Student: The target is a 4-vinyl reductase 4VR domain-containing protein from Thermodesulfobacteriota, and the site is a mostly helical surface with a short stretch of loop. The binder is a 123-residue nanobody.

Target sequence: MGWMTHDGSWFSSVLQKYGAKAASDLNRQAILAMSAFEVPRLKKALGMEEVTAYEQLREFIEGGFDLIGADFMQFKRIYPGADIIRWEEPDNGCFAYKGIKRLGALDDYDCGIFYRVEAWLKGLGIKYTVTPEVHGCLRHQGKPCFREYKVEL

Starting nanobody: QVKLEESGGGSVQAGGSLRLSCAASGHTISTNVMGWFRQVPGKEREGVARITPKGRFTWYADSVRDRFTISQDNAKNTVYLQMNSLKLEDTAIYYCTLNLVNLEAGLEVKEVWGQGTQVTVSS

How do they meet?

Tutor: The structures here are modeled, so every effect on binding is a prediction, not a measurement. Numbering runs sequentially along each chain, without an antibody scheme. The binder's CDR3 lies against target E38, R41, L42, K44 and A45. CDR1 touches target L46, and CDR2 reaches from there to the acidic E59, E62 and D66.

Student: Binder L107 rests on target E38, R41 and L42, and binder V109 on target K44 and A45. Does the L107E, V109D variant hold on more tightly?

Tutor: Seemingly not; its predicted grip loosens greatly. No reliable binding arrangement emerges. Carboxylates are costly to shield from water, so they probably suit these packing positions poorly, despite the positive charges nearby.

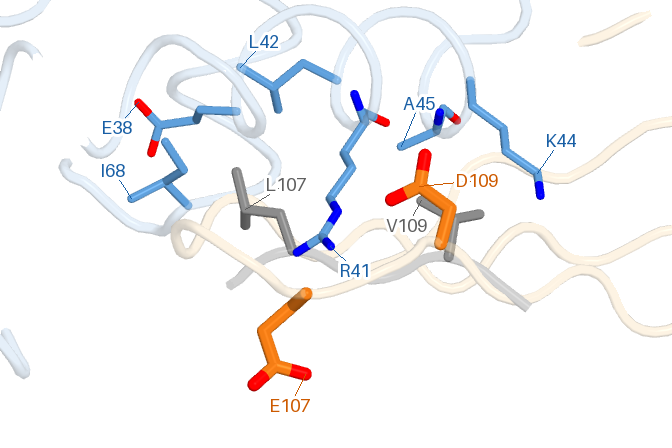
L107E and V109D are laid onto the earlier pose, with old side chains gray, new ones orange and target residues, including R41, L42 and K44, blue. Throughout, dashed lines are the polar contacts of just the one model drawn; the text counts only contacts that most of the models share.

Student: Binder K54 forms a salt bridge with target D66, while V109 contacts target K44 and A45. True or false: K54Q with V109I changes binding very little.

Tutor: False; predicted binding deteriorates sharply, and the nanobody's placement becomes uncertain. Glutamine cannot supply the charge pairing, and isoleucine may crowd the helix. Either could be responsible.

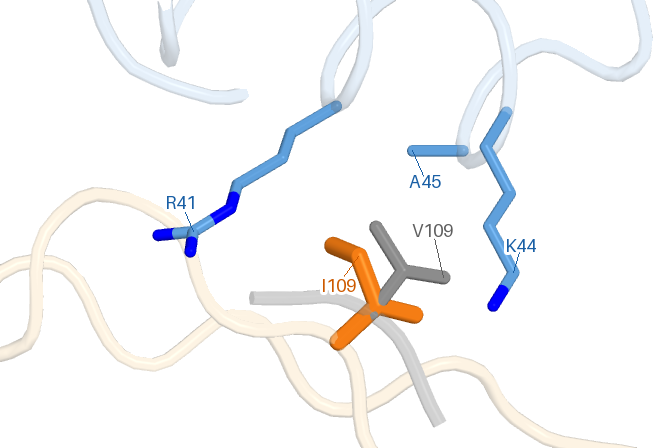
V109I is shown beside target R41, K44 and A45.

Student: Binder I29 has no lasting target contact, and L103 grazes target L67 and I68. Is the I29V, L103I variant a stronger binder?

Tutor: No, it is predicted to be about equivalent. Binder I103 settles against target I68, while V29 stays out of contact. Both mutations preserve hydrophobic character, which may be why they are tolerated. The starting sequence remains the working design.

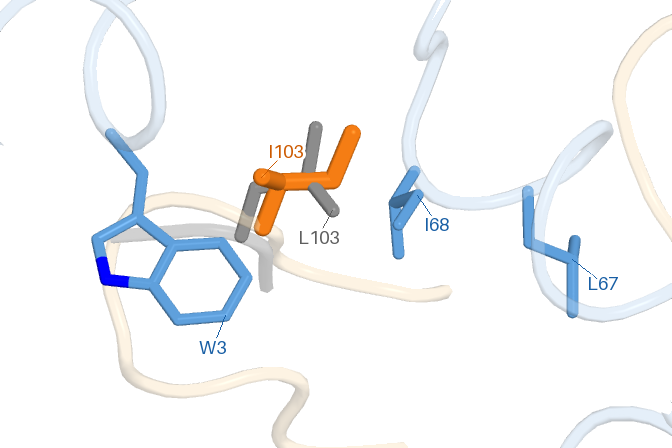
L103I appears with target W3, L67 and I68.

Student: Binder V33 leans on target L46. Binder R50 lies against target G47 and hydrogen-bonds to the backbone of L46 and G47. With V33M and R50L, would the nanobody hold on more firmly?

Tutor: No, far less firmly in the prediction, with no dependable pose. Leucine's side chain cannot donate arginine's hydrogen bonds, and methionine may be too long for valine's space.

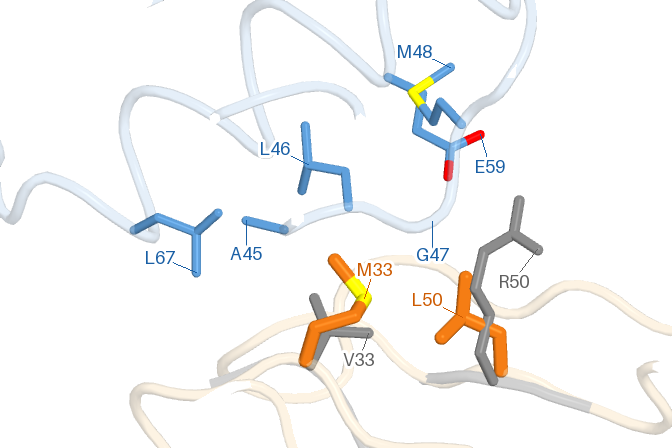
V33M and R50L are overlaid on the earlier pose near target L46, G47 and E59.

Student: Binder F57 lies across target R58, E59 and E62, and binder E108 just brushes target R41. Is F57H with E108Y an upgrade or a downgrade?

Tutor: A large predicted downgrade, leaving the new contacts unclear. Even charged residues have carbon stems that a phenyl ring can cover. The smaller, more polar histidine may do that less well, though E108Y could contribute.

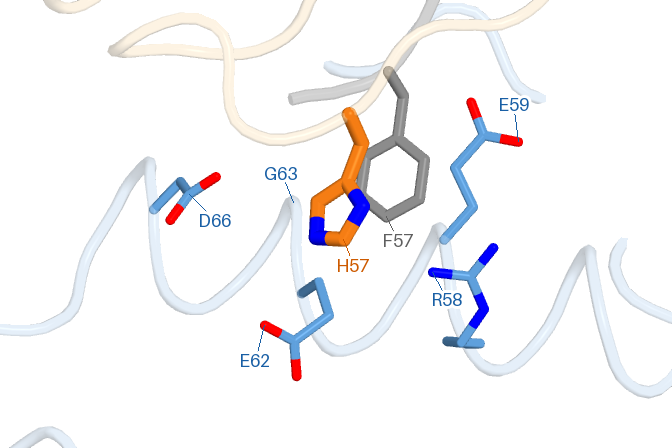
F57H is shown with target R58, E59 and E62.

Student: Binder R56 pairs its charge with target D66, next to F57 on target R58, E59 and E62. Any binding penalty from R56I with F57Y?

Tutor: Yes, a heavy predicted penalty. Binder I56 touches target D66 and hydrogen-bonds to it through its own backbone, while Y57 shifts to target L46, E59 and G63. Binder T52 gains a hydrogen bond to D66, and V33 trades target L46 for L67. However, binder K54 also loses its salt bridge, and the new contacts probably cannot repay losing both charge pairs.

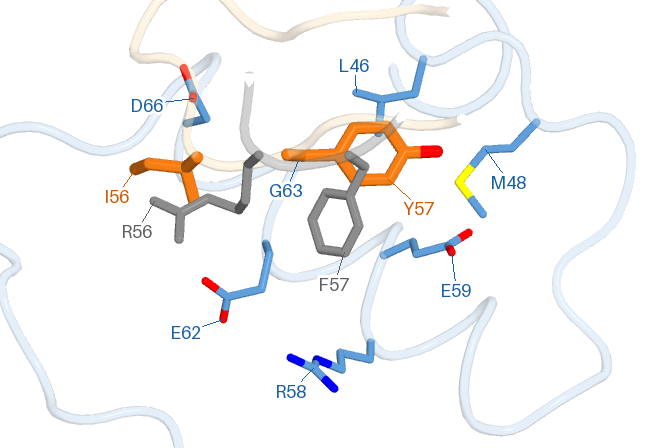
R56I and F57Y appear among target L46, E59, G63 and D66.

Student: Binder T31 skims target L67, and V109 sits on target K44 and A45. Does the T31L, V109F variant hold on more tightly?

Tutor: Seemingly not; its computed grip is much looser, without a convincing pose. Both mutations add bulk, and a ring may not fit where valine meets the helix.

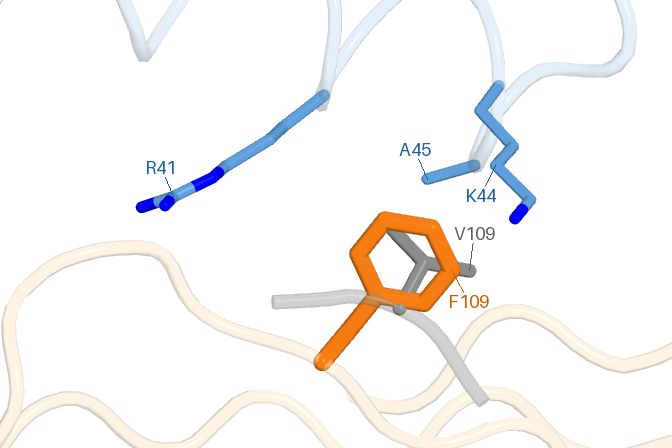
V109F is drawn against target R41, K44 and A45.

Student: Binder R50 bonds to the backbone of target L46 and G47, while V101 lightly touches target A45 and L67. True or false: R50I with V101T changes binding very little.

Tutor: False; modeled binding deteriorates greatly, and no clear placement results. Both variants with a hydrophobic residue at 50 fare badly, suggesting that arginine's polar contacts matter, although neither changes it alone.

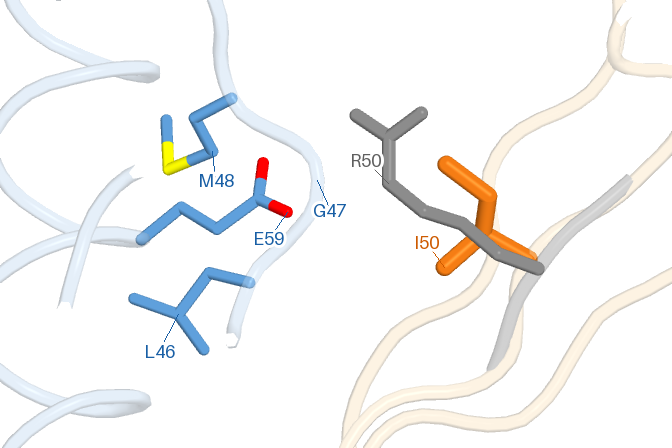
R50I is superimposed on the earlier pose beside target L46, G47, M48 and E59.

Student: Back to binder F57, on target R58, E59 and E62, and binder E108, grazing target R41. Is the F57I, E108M variant stronger than the working design?

Tutor: No, it is predicted to be much weaker, with its position unresolved. Isoleucine is hydrophobic but branched, so the flat shape of phenylalanine may count. Again, though, position 108 changes too.

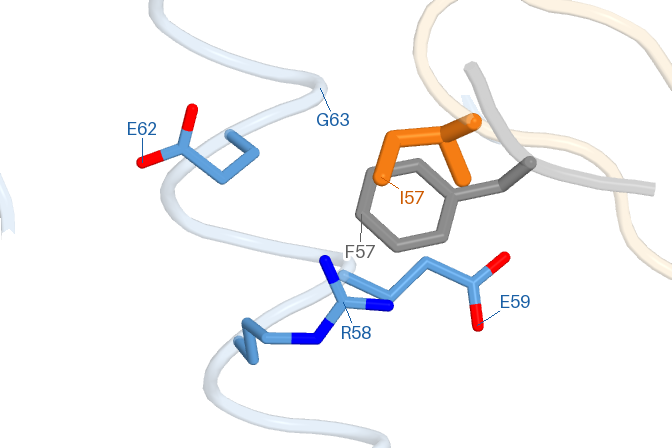
F57I is shown near target R58, E59, E62 and G63.

Student: Binder V33 contacts target L46, and binder K110 has no regular partner. With V33T and K110I, would the nanobody hold on more firmly?

Tutor: Yes, more firmly by prediction, and this becomes the working design. T33 keeps the L46 contact and adds a hydrogen bond to the backbone of target A45, while I110 makes no steady contact. Binder K54 and V101 now pack against target D66 and A45 respectively, and P53 leaves D66. Threonine offers a hydroxyl in roughly valine's shape, a plausible explanation, but K110I may share the credit.

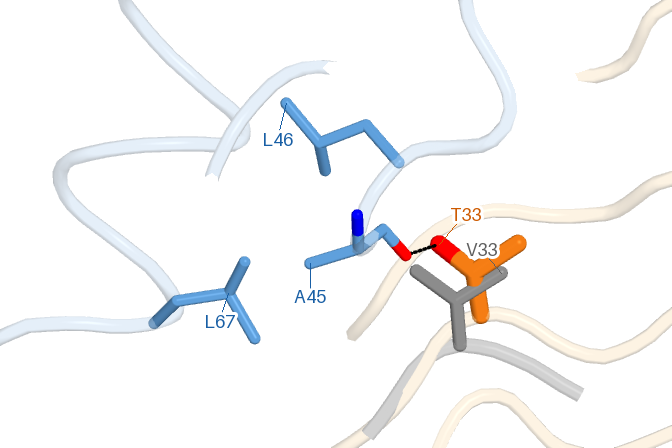
V33T appears beside target A45, L46 and L67.

Student: Binder T33 now engages target A45 and L46, and the backbone of binder A105 bonds to target R41. Is T33R with A105E an upgrade or a downgrade?

Tutor: A steep computed downgrade. R33 still meets L46 but lacks the A45 bond, and E105 only brushes R41. Binder P53 gains contact with target L46, while R50 loses its bond there. As with methionine, a long side chain at 33 may disturb a close fit.

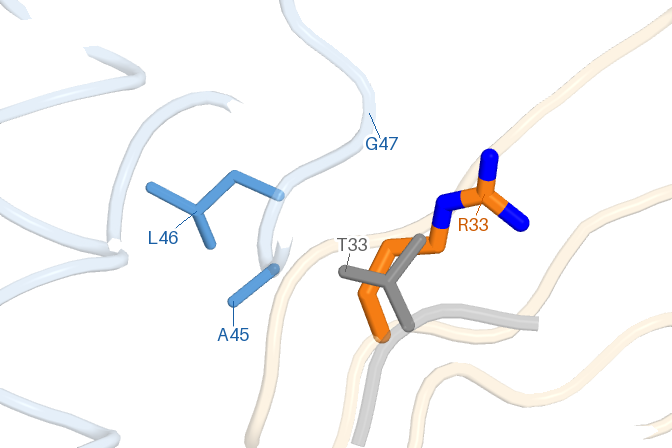
T33R is drawn with target A45, L46 and G47.

Student: Binder G106 bonds through its backbone to target R41, and L107 touches target E38, R41, L42 and I68. Any binding penalty from G106R with L107M?

Tutor: None predicted, and no bonus either, so neither mutation is kept. R106 retains the backbone bond and reaches target F37. M107 keeps those partners except E38, and binder V109 gains contact with R41. Methionine seems an adequate hydrophobic substitute, and a backbone bond needs no particular side chain.

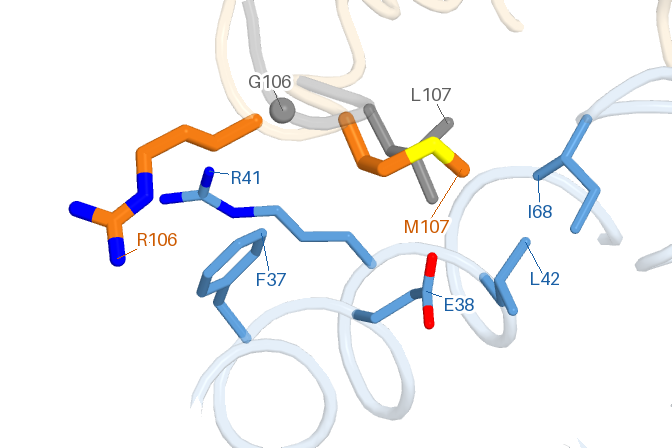
G106R and L107M are shown among target F37, E38, R41, L42 and I68.

Student: Binder N99 rests on target A45 and bonds to the backbone of K44 and A45, while F57 covers target R58, E59 and E62. Does the F57I, N99D variant hold on more tightly?

Tutor: Seemingly not; the predicted grip slackens badly, with no trustworthy pose. Aspartate lacks the amide that lets asparagine donate hydrogen bonds to backbone carbonyls, which may compound the loss of the ring.

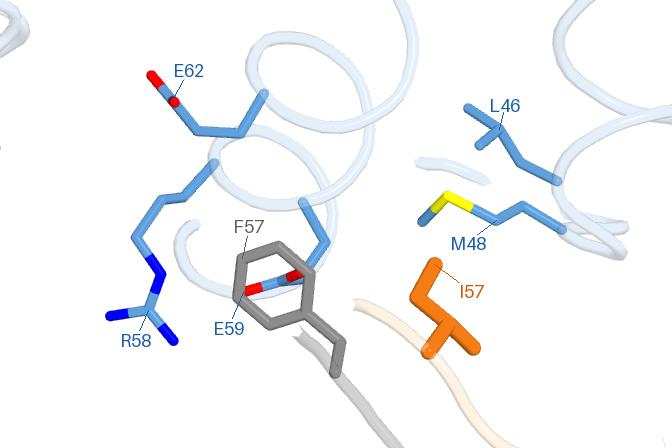
F57I appears with target L46, M48, R58, E59 and E62.

Student: Binder P53 sits against target L67, and L107 against target E38, R41, L42 and I68. True or false: P53F with L107Q changes binding very little.

Tutor: False; binding is expected to deteriorate severely, and the new contacts cannot be assigned. Glutamine brings a polar group to hydrophobic neighbors, while replacing a compact, rigid proline may reshape CDR2.

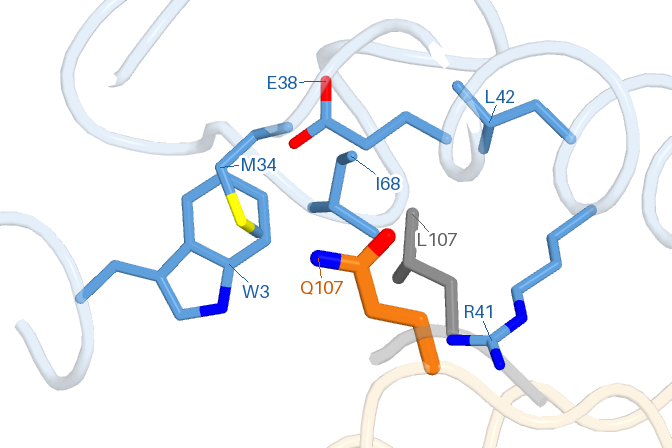
L107Q is shown near target E38, R41, L42 and I68.

Student: Binder F57 covers the patch around target E59, and L107 the one around target L42. Is the F57P, L107P variant a stronger binder?

Tutor: No, far weaker as modeled, with no settled arrangement. Proline has less reach and restricts the backbone, so both loops may lose packing and shape.

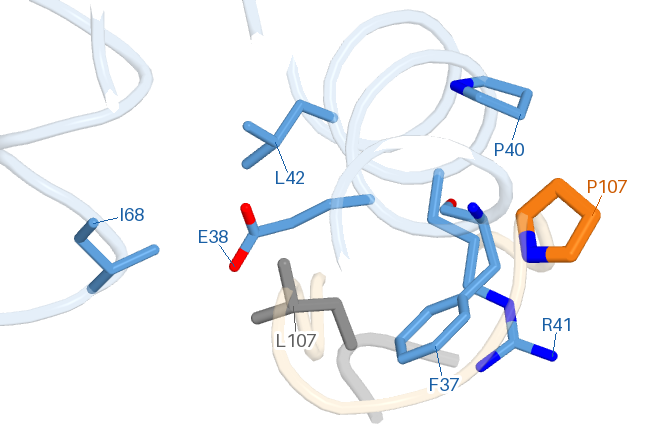
L107P is laid onto the earlier pose beside target E38, R41, L42 and I68.

Student: Binder N102 makes no consistent contact, and L103 skims target L67 and I68. With N102D and L103V, would the nanobody hold on more firmly?

Tutor: No, about as firmly as before, by prediction. D102 still has no steady partner, and V103 only grazes L67. Probably little is gained or lost at the interface, and the working design stands.

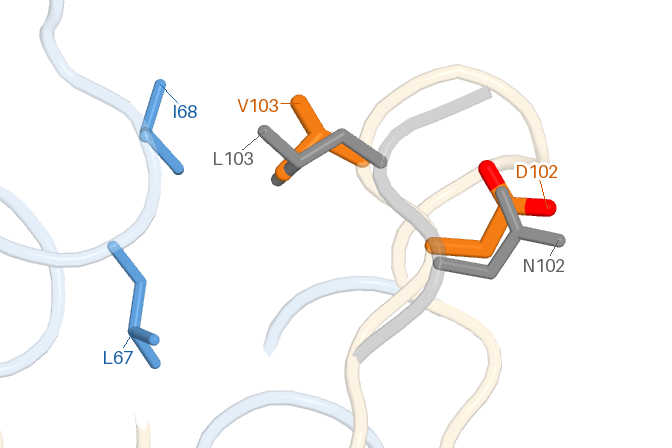
N102D and L103V appear with target L67 and I68.

Student: Binder P53 meets target L67, and F57 meets target R58, E59 and E62. Is P53R with F57H an upgrade or a downgrade?

Tutor: A major predicted downgrade, without a credible pose. Arginine might seem suited to this acidic helix, but any attraction apparently fails to make up for replacing the proline and the phenyl ring.

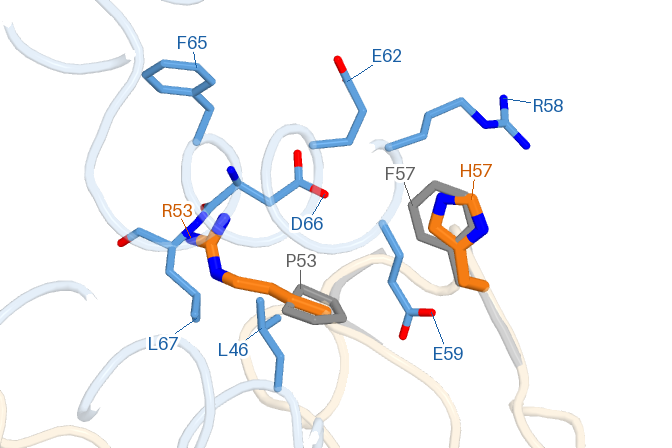
P53R and F57H are overlaid on the earlier pose near target E59, E62, D66 and L67.

Student: Binder N32 has no stable target contact, and L103 lightly touches target L67 and I68. Any binding penalty from N32A with L103V?

Tutor: None; it's a predicted bonus, and both mutations join the working design. A32 brushes L67, and V103 packs against I68. Binder P53, V101 and V109 gain contacts with target D66, L67 and R41 respectively. Meanwhile V101 leaves target A45, and hydrogen bonds from binder N99 to A45 and binder A105 to R41 disappear. Since L103V gives no gain alongside N102D, alanine may help the loops settle, but neither mutation is tested alone.

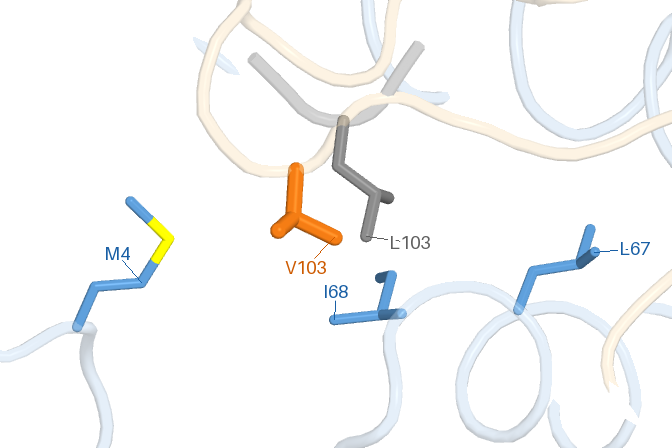
L103V is drawn beside target M4, L67 and I68.

Student: Which design comes out best overall?

Tutor: That one, carrying N32A, V33T, L103V and K110I. It is predicted to bind far better than the start, with moderate confidence in its modeled interface.

Final nanobody: QVKLEESGGGSVQAGGSLRLSCAASGHTISTATMGWFRQVPGKEREGVARITPKGRFTWYADSVRDRFTISQDNAKNTVYLQMNSLKLEDTAIYYCTLNLVNVEAGLEVIEVWGQGTQVTVSS

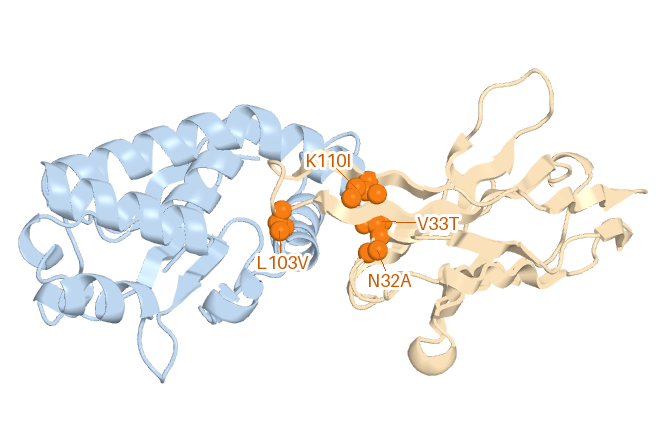
The whole final complex shows the target in pale blue, the binder in pale orange and side chains that differ from the start as orange spheres.

Student: So what does this target want from a binder?

Tutor: Every variant pairs two mutations, so preferences at single positions are inferences. In CDR2, the predictions favor positive K54 and R56 facing target D66, compact P53 on target D66 and L67, and the F57 ring across target R58, E59 and E62. They also favor binder R50, which in the final design bonds to the backbone of target L46 and pairs with E59.

The target backbone at K44 and A45 suits small, neutral hydrogen-bond donors, binder N99 and T33. In CDR3, the favored side chains are hydrophobic and modest in size: leucine or methionine at 107, valine at 109, and valine at 103 together with CDR1's A32.

The predictions argue against removing CDR2's positive charges, replacing P53 or F57, putting long side chains at 33, placing polar residues or proline at 107, and adding bulk or negative charge at 109.